# Shaping a nanobody against a LysR family regulator

An arginine projects from one helix of our target, a LysR family transcriptional regulator from Gammaproteobacteria. Its charged tip and long hydrocarbon stem offer a binder two kinds of chemistry, and nearby lies a patch of leucines and a proline. The binder is a 115-residue nanobody.

Target sequence: MDIHTLSVFIEVARSGSFSRAAENLYLTQPAVSKRIAALESELSAPLFNRIGRNISLTEAGEILLPKALQMIADADEMQRAVTVSQTISAASC

Starting nanobody: QVQLQESGGGLVQAGGSLRLSCAVSGITVSDPLLYWYRQAPGKQRELVAIILSSGSTYYADSAKGRFTISRDNTKNTVYLQMDNLKPEDTAVYYCNAYIGFSNYWGQGTQVTVSS

The two are predicted to dock like this:
């Protein structure tokens, strides 16, 4: 389970569509579906209900979504913190 | 460029209520994922509530039953109604938008709940 796979999960949840998520991520729909299937296998739970044209989260998907958003936000903050630190350290050292 | 501006924070006594607002501008897509998180000094940030473009909402356990997230698509605004506030709710509250694979967040609004 990695940040890129979680980003794919969030985009499917946000857009409600595997094909629209693929478009927005510059991936093919089979690539998106494969990444979601791998994530579901790793967690041993389905994350989406595919009823009709609409995609919705399962109970497991509802648990995952806020945790995935937190991990993405933490990753972004870590990258920003390192970048600012390097600028400050260069001036201080 | 995407901008988020939080408002509605302030000082309130325990048991009181506040309504936070977040105006979102610069978005060219009509369906961003919007959410609130909060951070008290010296603590980890905590996700509070999420609202999807479909209208579906999700809440942290600490917020369930007391907080309500909503959105007004005509104003591009997301709200957080906070009821029965407790001193533990004291934090800077940040509005977030997730679009594509980028997070955008505002400067935050301070909420202080006194006993």
């Amino acid at each position: 389970m990695d940040i890129h796979t979680l980003s794919v999960f969030i985009e499917v949840a946000r857009s409600g569509s595997f094909s629209r998520a693929a478009e927005n991520l510059y991936l093919t729909q089979p690539a998106v579906s494969k990444r979601i299937a791998a994530l579901e296998s790793e967690l041993s739970a389905p994350l989406f209900n595919r009823i009709g044209r609409n995609i919705s989260l399962t109970e497991a998907g509802e648990i995952l979504l806020p945790k995935a958003l937190q991990m993405i936000a933490d990753a972004d903050e870590m990258q920003r913190a390192v970048t600012v630190s390097q600028t400050i350290s260069a001036a201080s050292c | 460029q995407v901008q988020l501006q939080e408002s509605g924070g302030g000082l309130v006594q325990a048991g009181g209520s506040l309504r936070l607002s977040c105006a979102v501008s610069g978005i060219t897509v009509s369906d961003p994922l919007l959410y609130w998180y909060r951070q008290a000094p010296g603590k980890q940030r905590e996700l509070v509530a999420i609202i999807l473009s479909s209208g579906s909402t999700y809440y942290a356990d600490s917020a369930k039953g007391r907080f309500t997230i909503s959105r007004d698509n005509t104003k591009n605004t997301v709200y957080l109604q906070m009821d029965n506030l407790k001193p533990e709710d004291t934090a800077v509250y940040y509005c977030n938008a997730y679009i594509g694979f980028s997070n955008y967040w505002g400067q935050g609004t301070q909420v202080t709940v006194s006993s």

Nothing here is measured in a lab: structures and outcomes alike are computed. Numbering is sequential along each chain, without an antibody numbering scheme.

The arginine is target R14, initially met by binder D31 and L33 in CDR1. The patch is target L65, P66 and L69, covered by CDR2 and the framework. Each candidate makes several substitutions in the best design so far, so any explanation is an inference.

## L33S, I50R and Y58Q

In which direction do these substitutions shift affinity?

Result: Sharply downward, by prediction. Binder L33, I50 and Y58 originally cover target R14, L57, E62 and the hydrophobic patch. Their polar replacements probably suit this largely oily surface poorly, though no reliable pose emerges to inspect. The starting design stays.

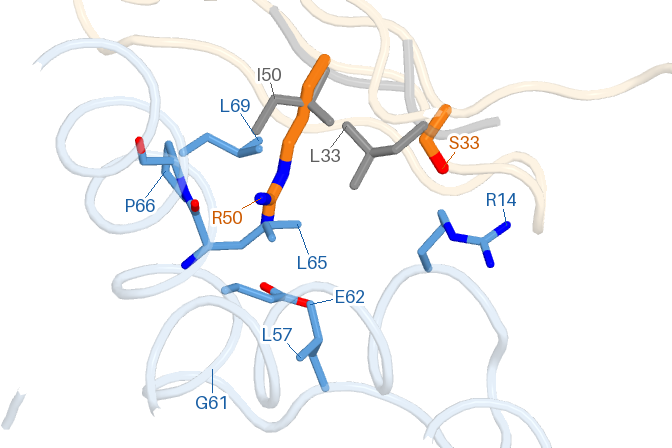
I50R and L33S, laid onto the earlier pose near target R14, L65, P66 and L69, with old side chains gray, new ones orange and target residues blue. Here and below, any dashes link polar atoms that lie close in one sampled model; some don't hold up in repeat predictions, and the text doesn't count them.

## P32A and Y58I

How does this pair look for binding?

Result: Promising, as predicted binding improves. Position 32 in CDR1 only grazes target R14 either way. In CDR2, Y58 lies against target L57, E62 and L65, while I58 keeps just E62. The contacts do not explain the gain. Both substitutions carry forward.

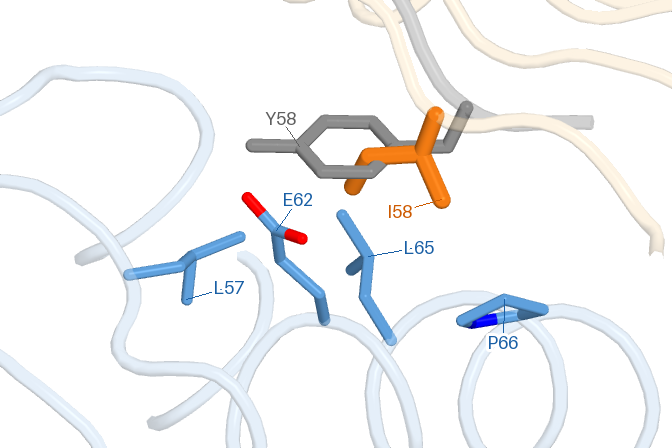
Y58I beside target L57, E62, L65 and P66.

## I50M, I58Y and N103K

Does this trio leave affinity intact?

Result: No, predicted affinity drops steeply, and the trio is discarded. Binder I50, on the hydrophobic patch, becomes a flexible methionine, and position 58 regains its ring. In CDR3, N103, which skims target I72, A73 and D76, becomes positive. Without a dependable pose, the cause stays open.

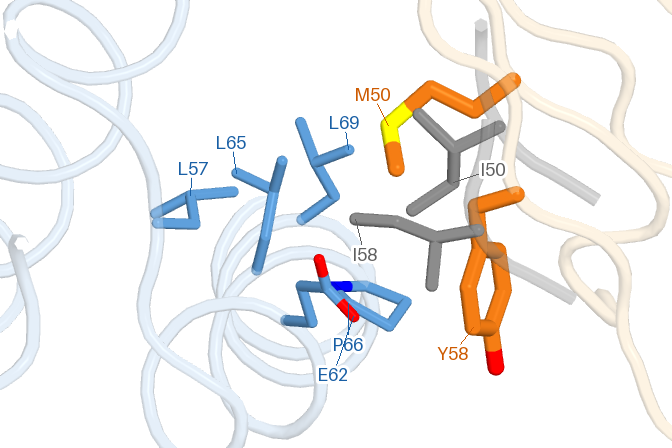
I50M and I58Y near target E62, L65, P66 and L69.

## T28S, Y35N and Y98R

How does this candidate rank against the best design so far?

Result: Above it in predicted binding. In CDR3, Y98 rests on target I10 and L69, whereas R98 hydrogen-bonds to S7 and leans on I72. In CDR1, N35 largely gives up the tyrosine's contact with L69, and position 28 makes no lasting contact.

Binder L47 and G100 also gain backbone hydrogen bonds to target Q70 and E11. Removing two rings may let the nanobody settle differently. All three substitutions are kept.

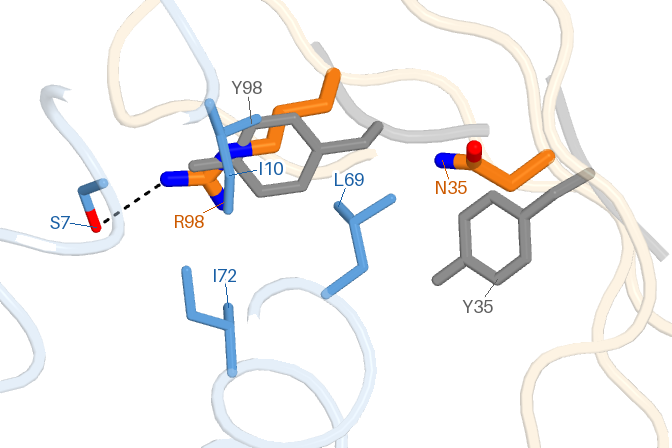
Y98R and Y35N with target S7, I10, L69 and I72.

## L33T and R98L

Do these substitutions reduce binding?

Result: Yes, predicted binding weakens. Binder T33 keeps the leucine's contacts and adds target I10. L98 also reaches I10 but cannot hydrogen-bond to S7. Binder D31 and I99 both let go of target R14, which may outweigh the new packing. Neither substitution stays.

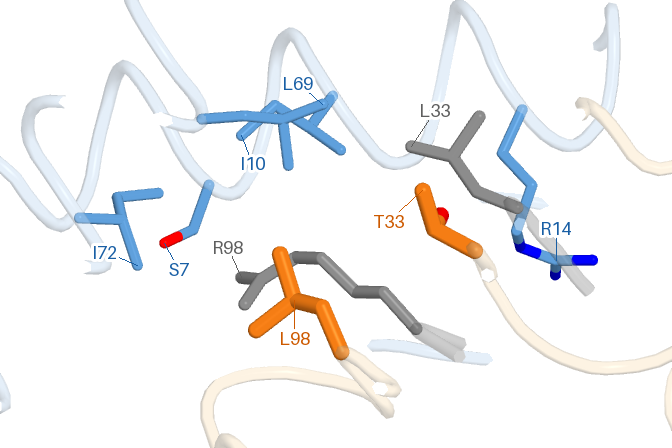
R98L and L33T among target S7, I10, R14, L69 and I72.

## L52R and G100S

What happens to affinity with this pair?

Result: It is predicted to fall, so the pair is dropped. In CDR2, R52 presses on target L57 and L65, which the leucine only brushes. In CDR3, S100 retains the backbone bond to target E11 and adds a hydrogen bond to N24's backbone. Placing a charge against leucines may be costly, and binder I58 loses target E62.

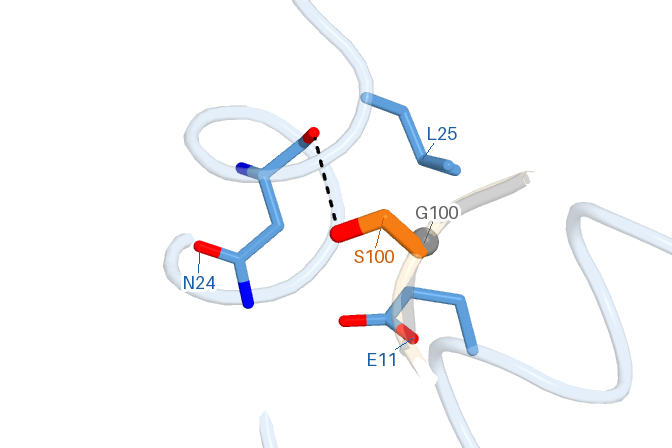
G100S next to target E11, N24 and L25.

## I58V and G100L

Which way do these substitutions move affinity?

Result: Far downward in the prediction. The shorter V58 holds target P66 but loses E62. Binder L100 lies against target E11 and N24 without glycine's backbone hydrogen bond, suggesting that a side chain here displaces the loop. Both are set aside.

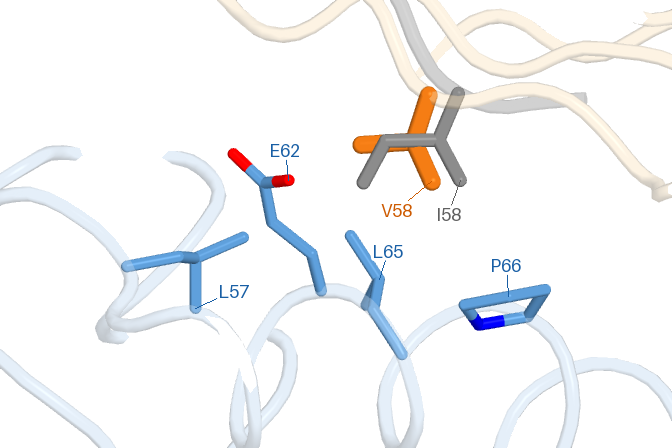
I58V near target L57, E62, L65 and P66.

## L33M and G100H

What is the outlook for binding with this pair?

Result: Poor, with weaker binding expected. Binder M33 adds target I10 and L65 to the leucine's contacts. H100 keeps the backbone bond to target E11, adds another hydrogen bond there and touches N24. These richer contacts do not account for the loss. The best design so far stands.

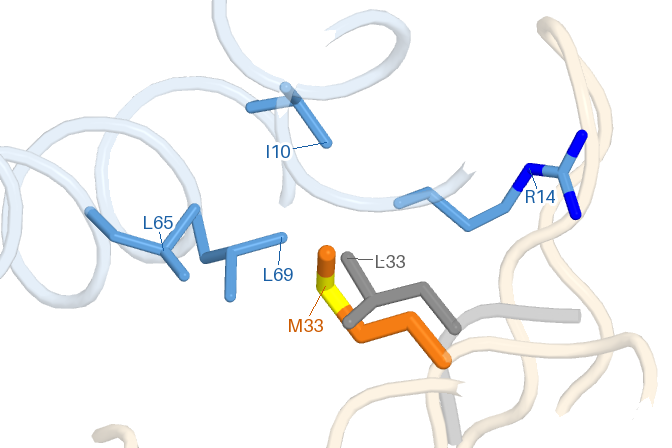
L33M amid target I10, R14, L65 and L69.

## D31L, I58V and G100N

Is affinity preserved through these substitutions?

Result: No, computed affinity plunges. Binder L31 keeps the bond to target R14, as suits a backbone interaction. V58 again loses target E62, and N100 trades the E11 bond for contact with N24. Binder I99 and N103 release target R14 and D76, suggesting that CDR3 shifts. None is retained.

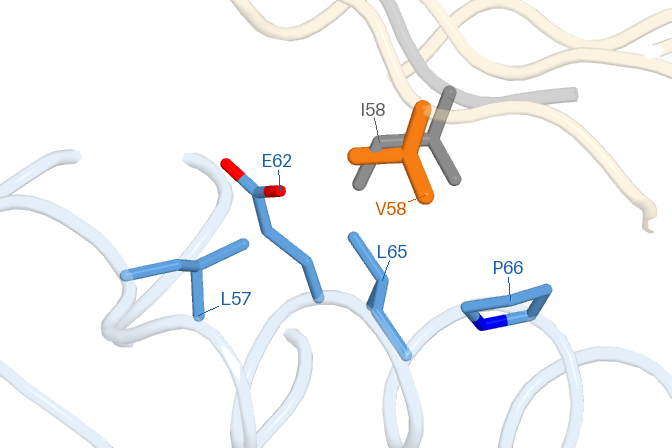
I58V alongside target L57, E62, L65 and P66.

## I50Y and F101I

Where does this candidate rank?

Result: Far below the best design so far in predicted binding, and it is dropped. Binder Y50 covers the same patch as isoleucine, but neighboring I58 loses target E62 and P66, perhaps pushed away by the ring. In CDR3, I101 keeps target L25 and exchanges phenylalanine's H4 and S7 contacts for Y26.

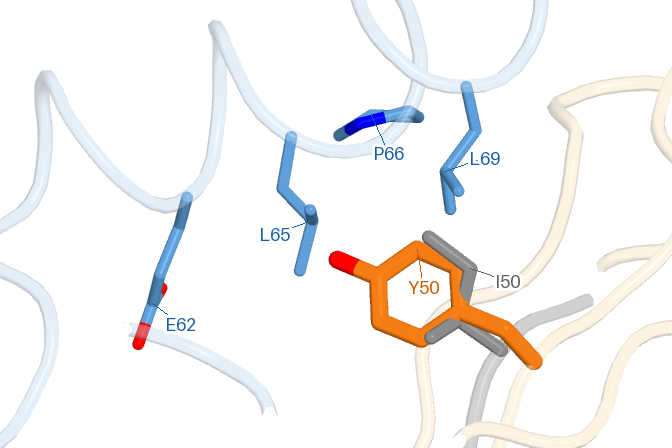
I50Y over target E62, L65, P66 and L69.

## I50L and S102R

Does this pair weaken binding?

Result: No, predicted binding strengthens. Binder L50 keeps target L65 and P66 while giving up L69. Position 102 in CDR3 has no persistent contact before or after. Leucine's shape may fit the patch better, though the contacts offer no clear explanation. Both carry forward.

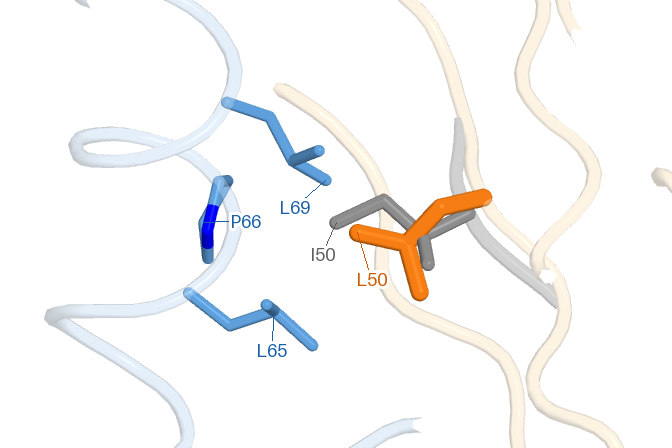
I50L against target L65, P66 and L69.

## L50F and G100N

How does affinity respond to these substitutions?

Result: It falls heavily in the prediction. Binder F50 regains target L69, but its neighbors L52 and I58 lose L65 and E62, again suggesting crowding. N100 forfeits the bond to target E11 and scarcely reaches N24. Neither is adopted.

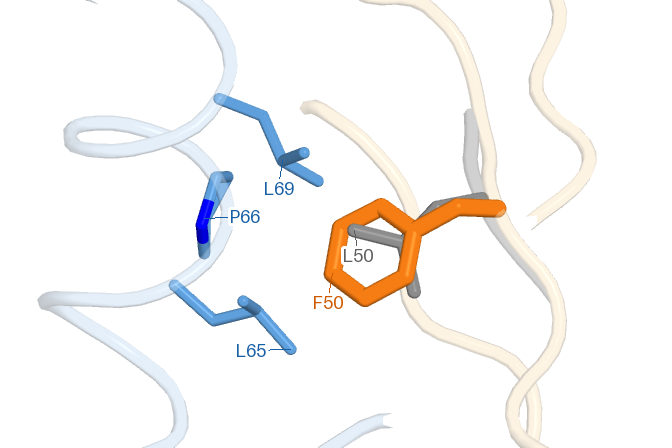
L50F facing target L65, P66 and L69.

## D31N and R98T

In which direction does this pair take affinity?

Result: Downward, as modelled. Binder N31 preserves the backbone bond to target R14 but removes a negative charge near it. The short T98 loses arginine's bond to target S7 and only skims I10, R14 and L69. Either change could matter, and neither stays.

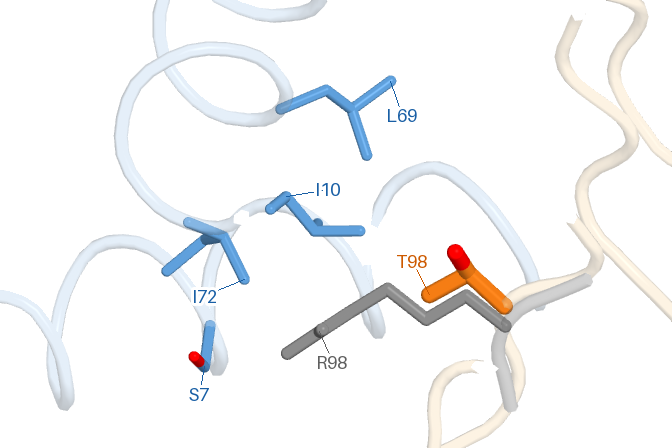
R98T near target S7, I10, L69 and I72.

## N35F, S53D and F101L

How does this trio look for binding?

Result: Very poor, with predicted binding much weaker. Binder F35 restores packing on target L69, while L101 keeps L25 but loses H4 and S7. In CDR2, D53 replaces serine's bond to the R14 backbone with a salt bridge, and binder I99 loses R14. Charge pairing evidently does not rescue this combination, which is discarded.

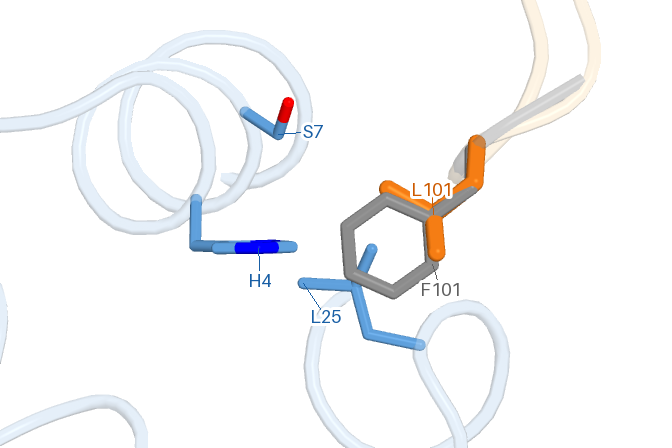
F101L beside target H4, S7 and L25.

## N35I, S53T and F101L

Does this candidate leave affinity as it is?

Result: No, predicted affinity increases. Binder I35 packs on target L69, which asparagine hardly reaches. T53 keeps serine's bond to the R14 backbone and adds packing, plausibly through its methyl group. L101 again holds only target L25, and binder R98 loses its S7 bond.

The previous candidate also carries F101L, so the gap between them comes from positions 35 and 53, singly or together. All three substitutions carry forward.

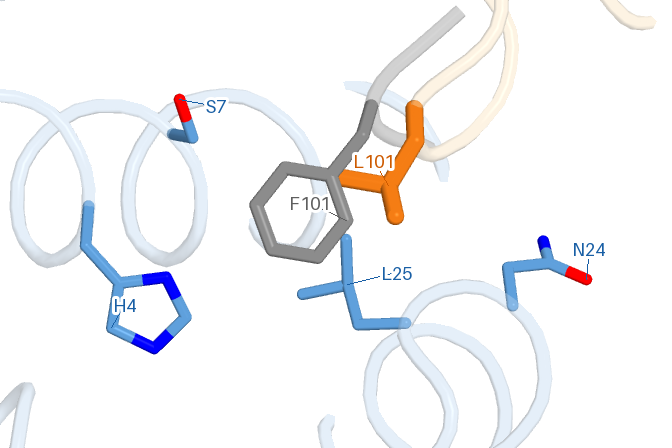
F101L with target H4, S7, N24 and L25.

## A32L, L50Y and L52I

How does this candidate compare with the best design so far?

Result: Far below it in expected binding. Binder L32, like alanine, only grazes target R14. Y50 adds target L69, but I52 loosens leucine's hold on A13 and L65, and binder I58 loses E62. That last loss accompanies every ring tried at position 50. All three are dropped.

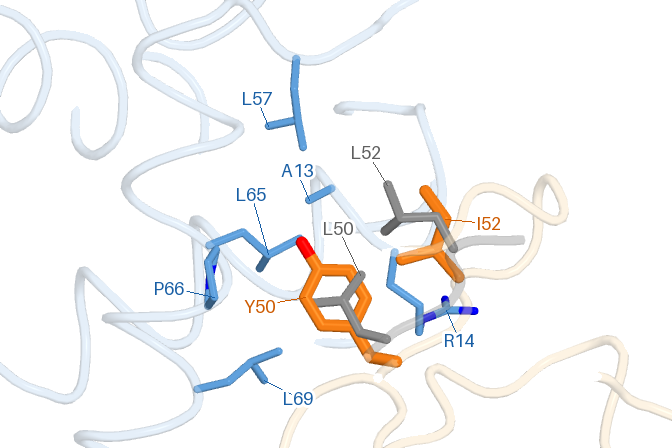
L50Y and L52I near target A13, R14, L65, P66 and L69.

## I35N, R98Y and I99Q

Does this trio reduce binding?

Result: Yes, predicted binding drops greatly. Binder N35 nearly abandons target L69, and Q99 loses isoleucine's packing on R14. Y98 sits firmly on target I10 and L69, which arginine only brushes, but binder G100 loses its E11 bond. The ring may unseat CDR3. None is kept.

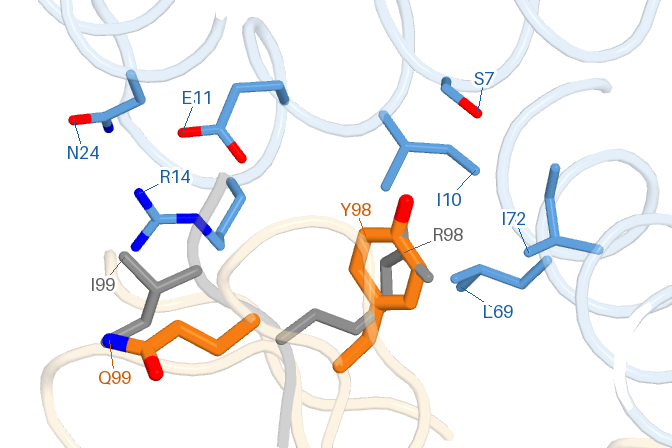
R98Y and I99Q among target I10, E11, R14 and L69.

## What this target wants

The best design overall is the candidate that introduces N35I, S53T and F101L. Its predicted binding is far better than at the start, and its modelled interface is confident.

Final nanobody: QVQLQESGGGLVQAGGSLRLSCAVSGISVSDALLIWYRQAPGKQRELVALILTSGSTIYADSAKGRFTISRDNTKNTVYLQMDNLKPEDTAVYYCNARIGLRNYWGQGTQVTVSS

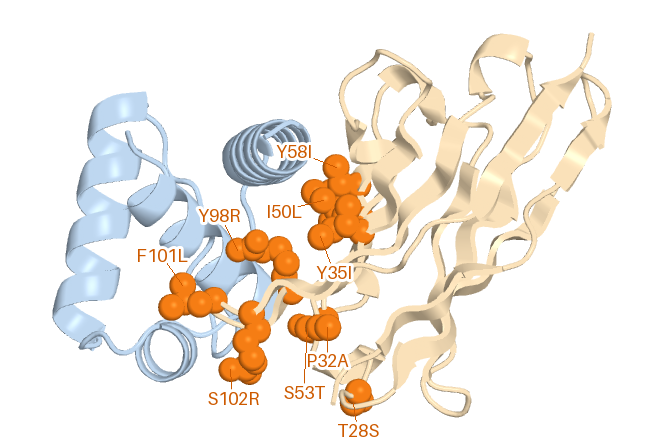
The final complex, with the target pale blue, the binder pale orange and side chains that differ from the start as orange spheres.

The predictions favor medium-sized aliphatic side chains over target L65, P66 and L69, supplied by binder L33, I35, L47, L50, L52 and I58. Around target R14, they favor packing from binder L33, T53 and I99, with backbone-mediated hydrogen bonds involving D31 and T53.

In CDR3, the favored arrangement keeps arginine at 98, G100 bonded to target E11, a hydrophobic residue at 101 against target L25, and N103 bonded to target D76. Framework Y37, R45 and L47 add hydrogen bonds at target L69 and Q70.

The predictions argue against rings at binder position 50, any of the side chains tried at 100, shortening I58 to valine and placing charges on the hydrophobic patch. Each of these lessons comes from combined substitutions, so none is isolated. Extra contacts at one position often come with losses at others, so judge a substitution by the whole interface.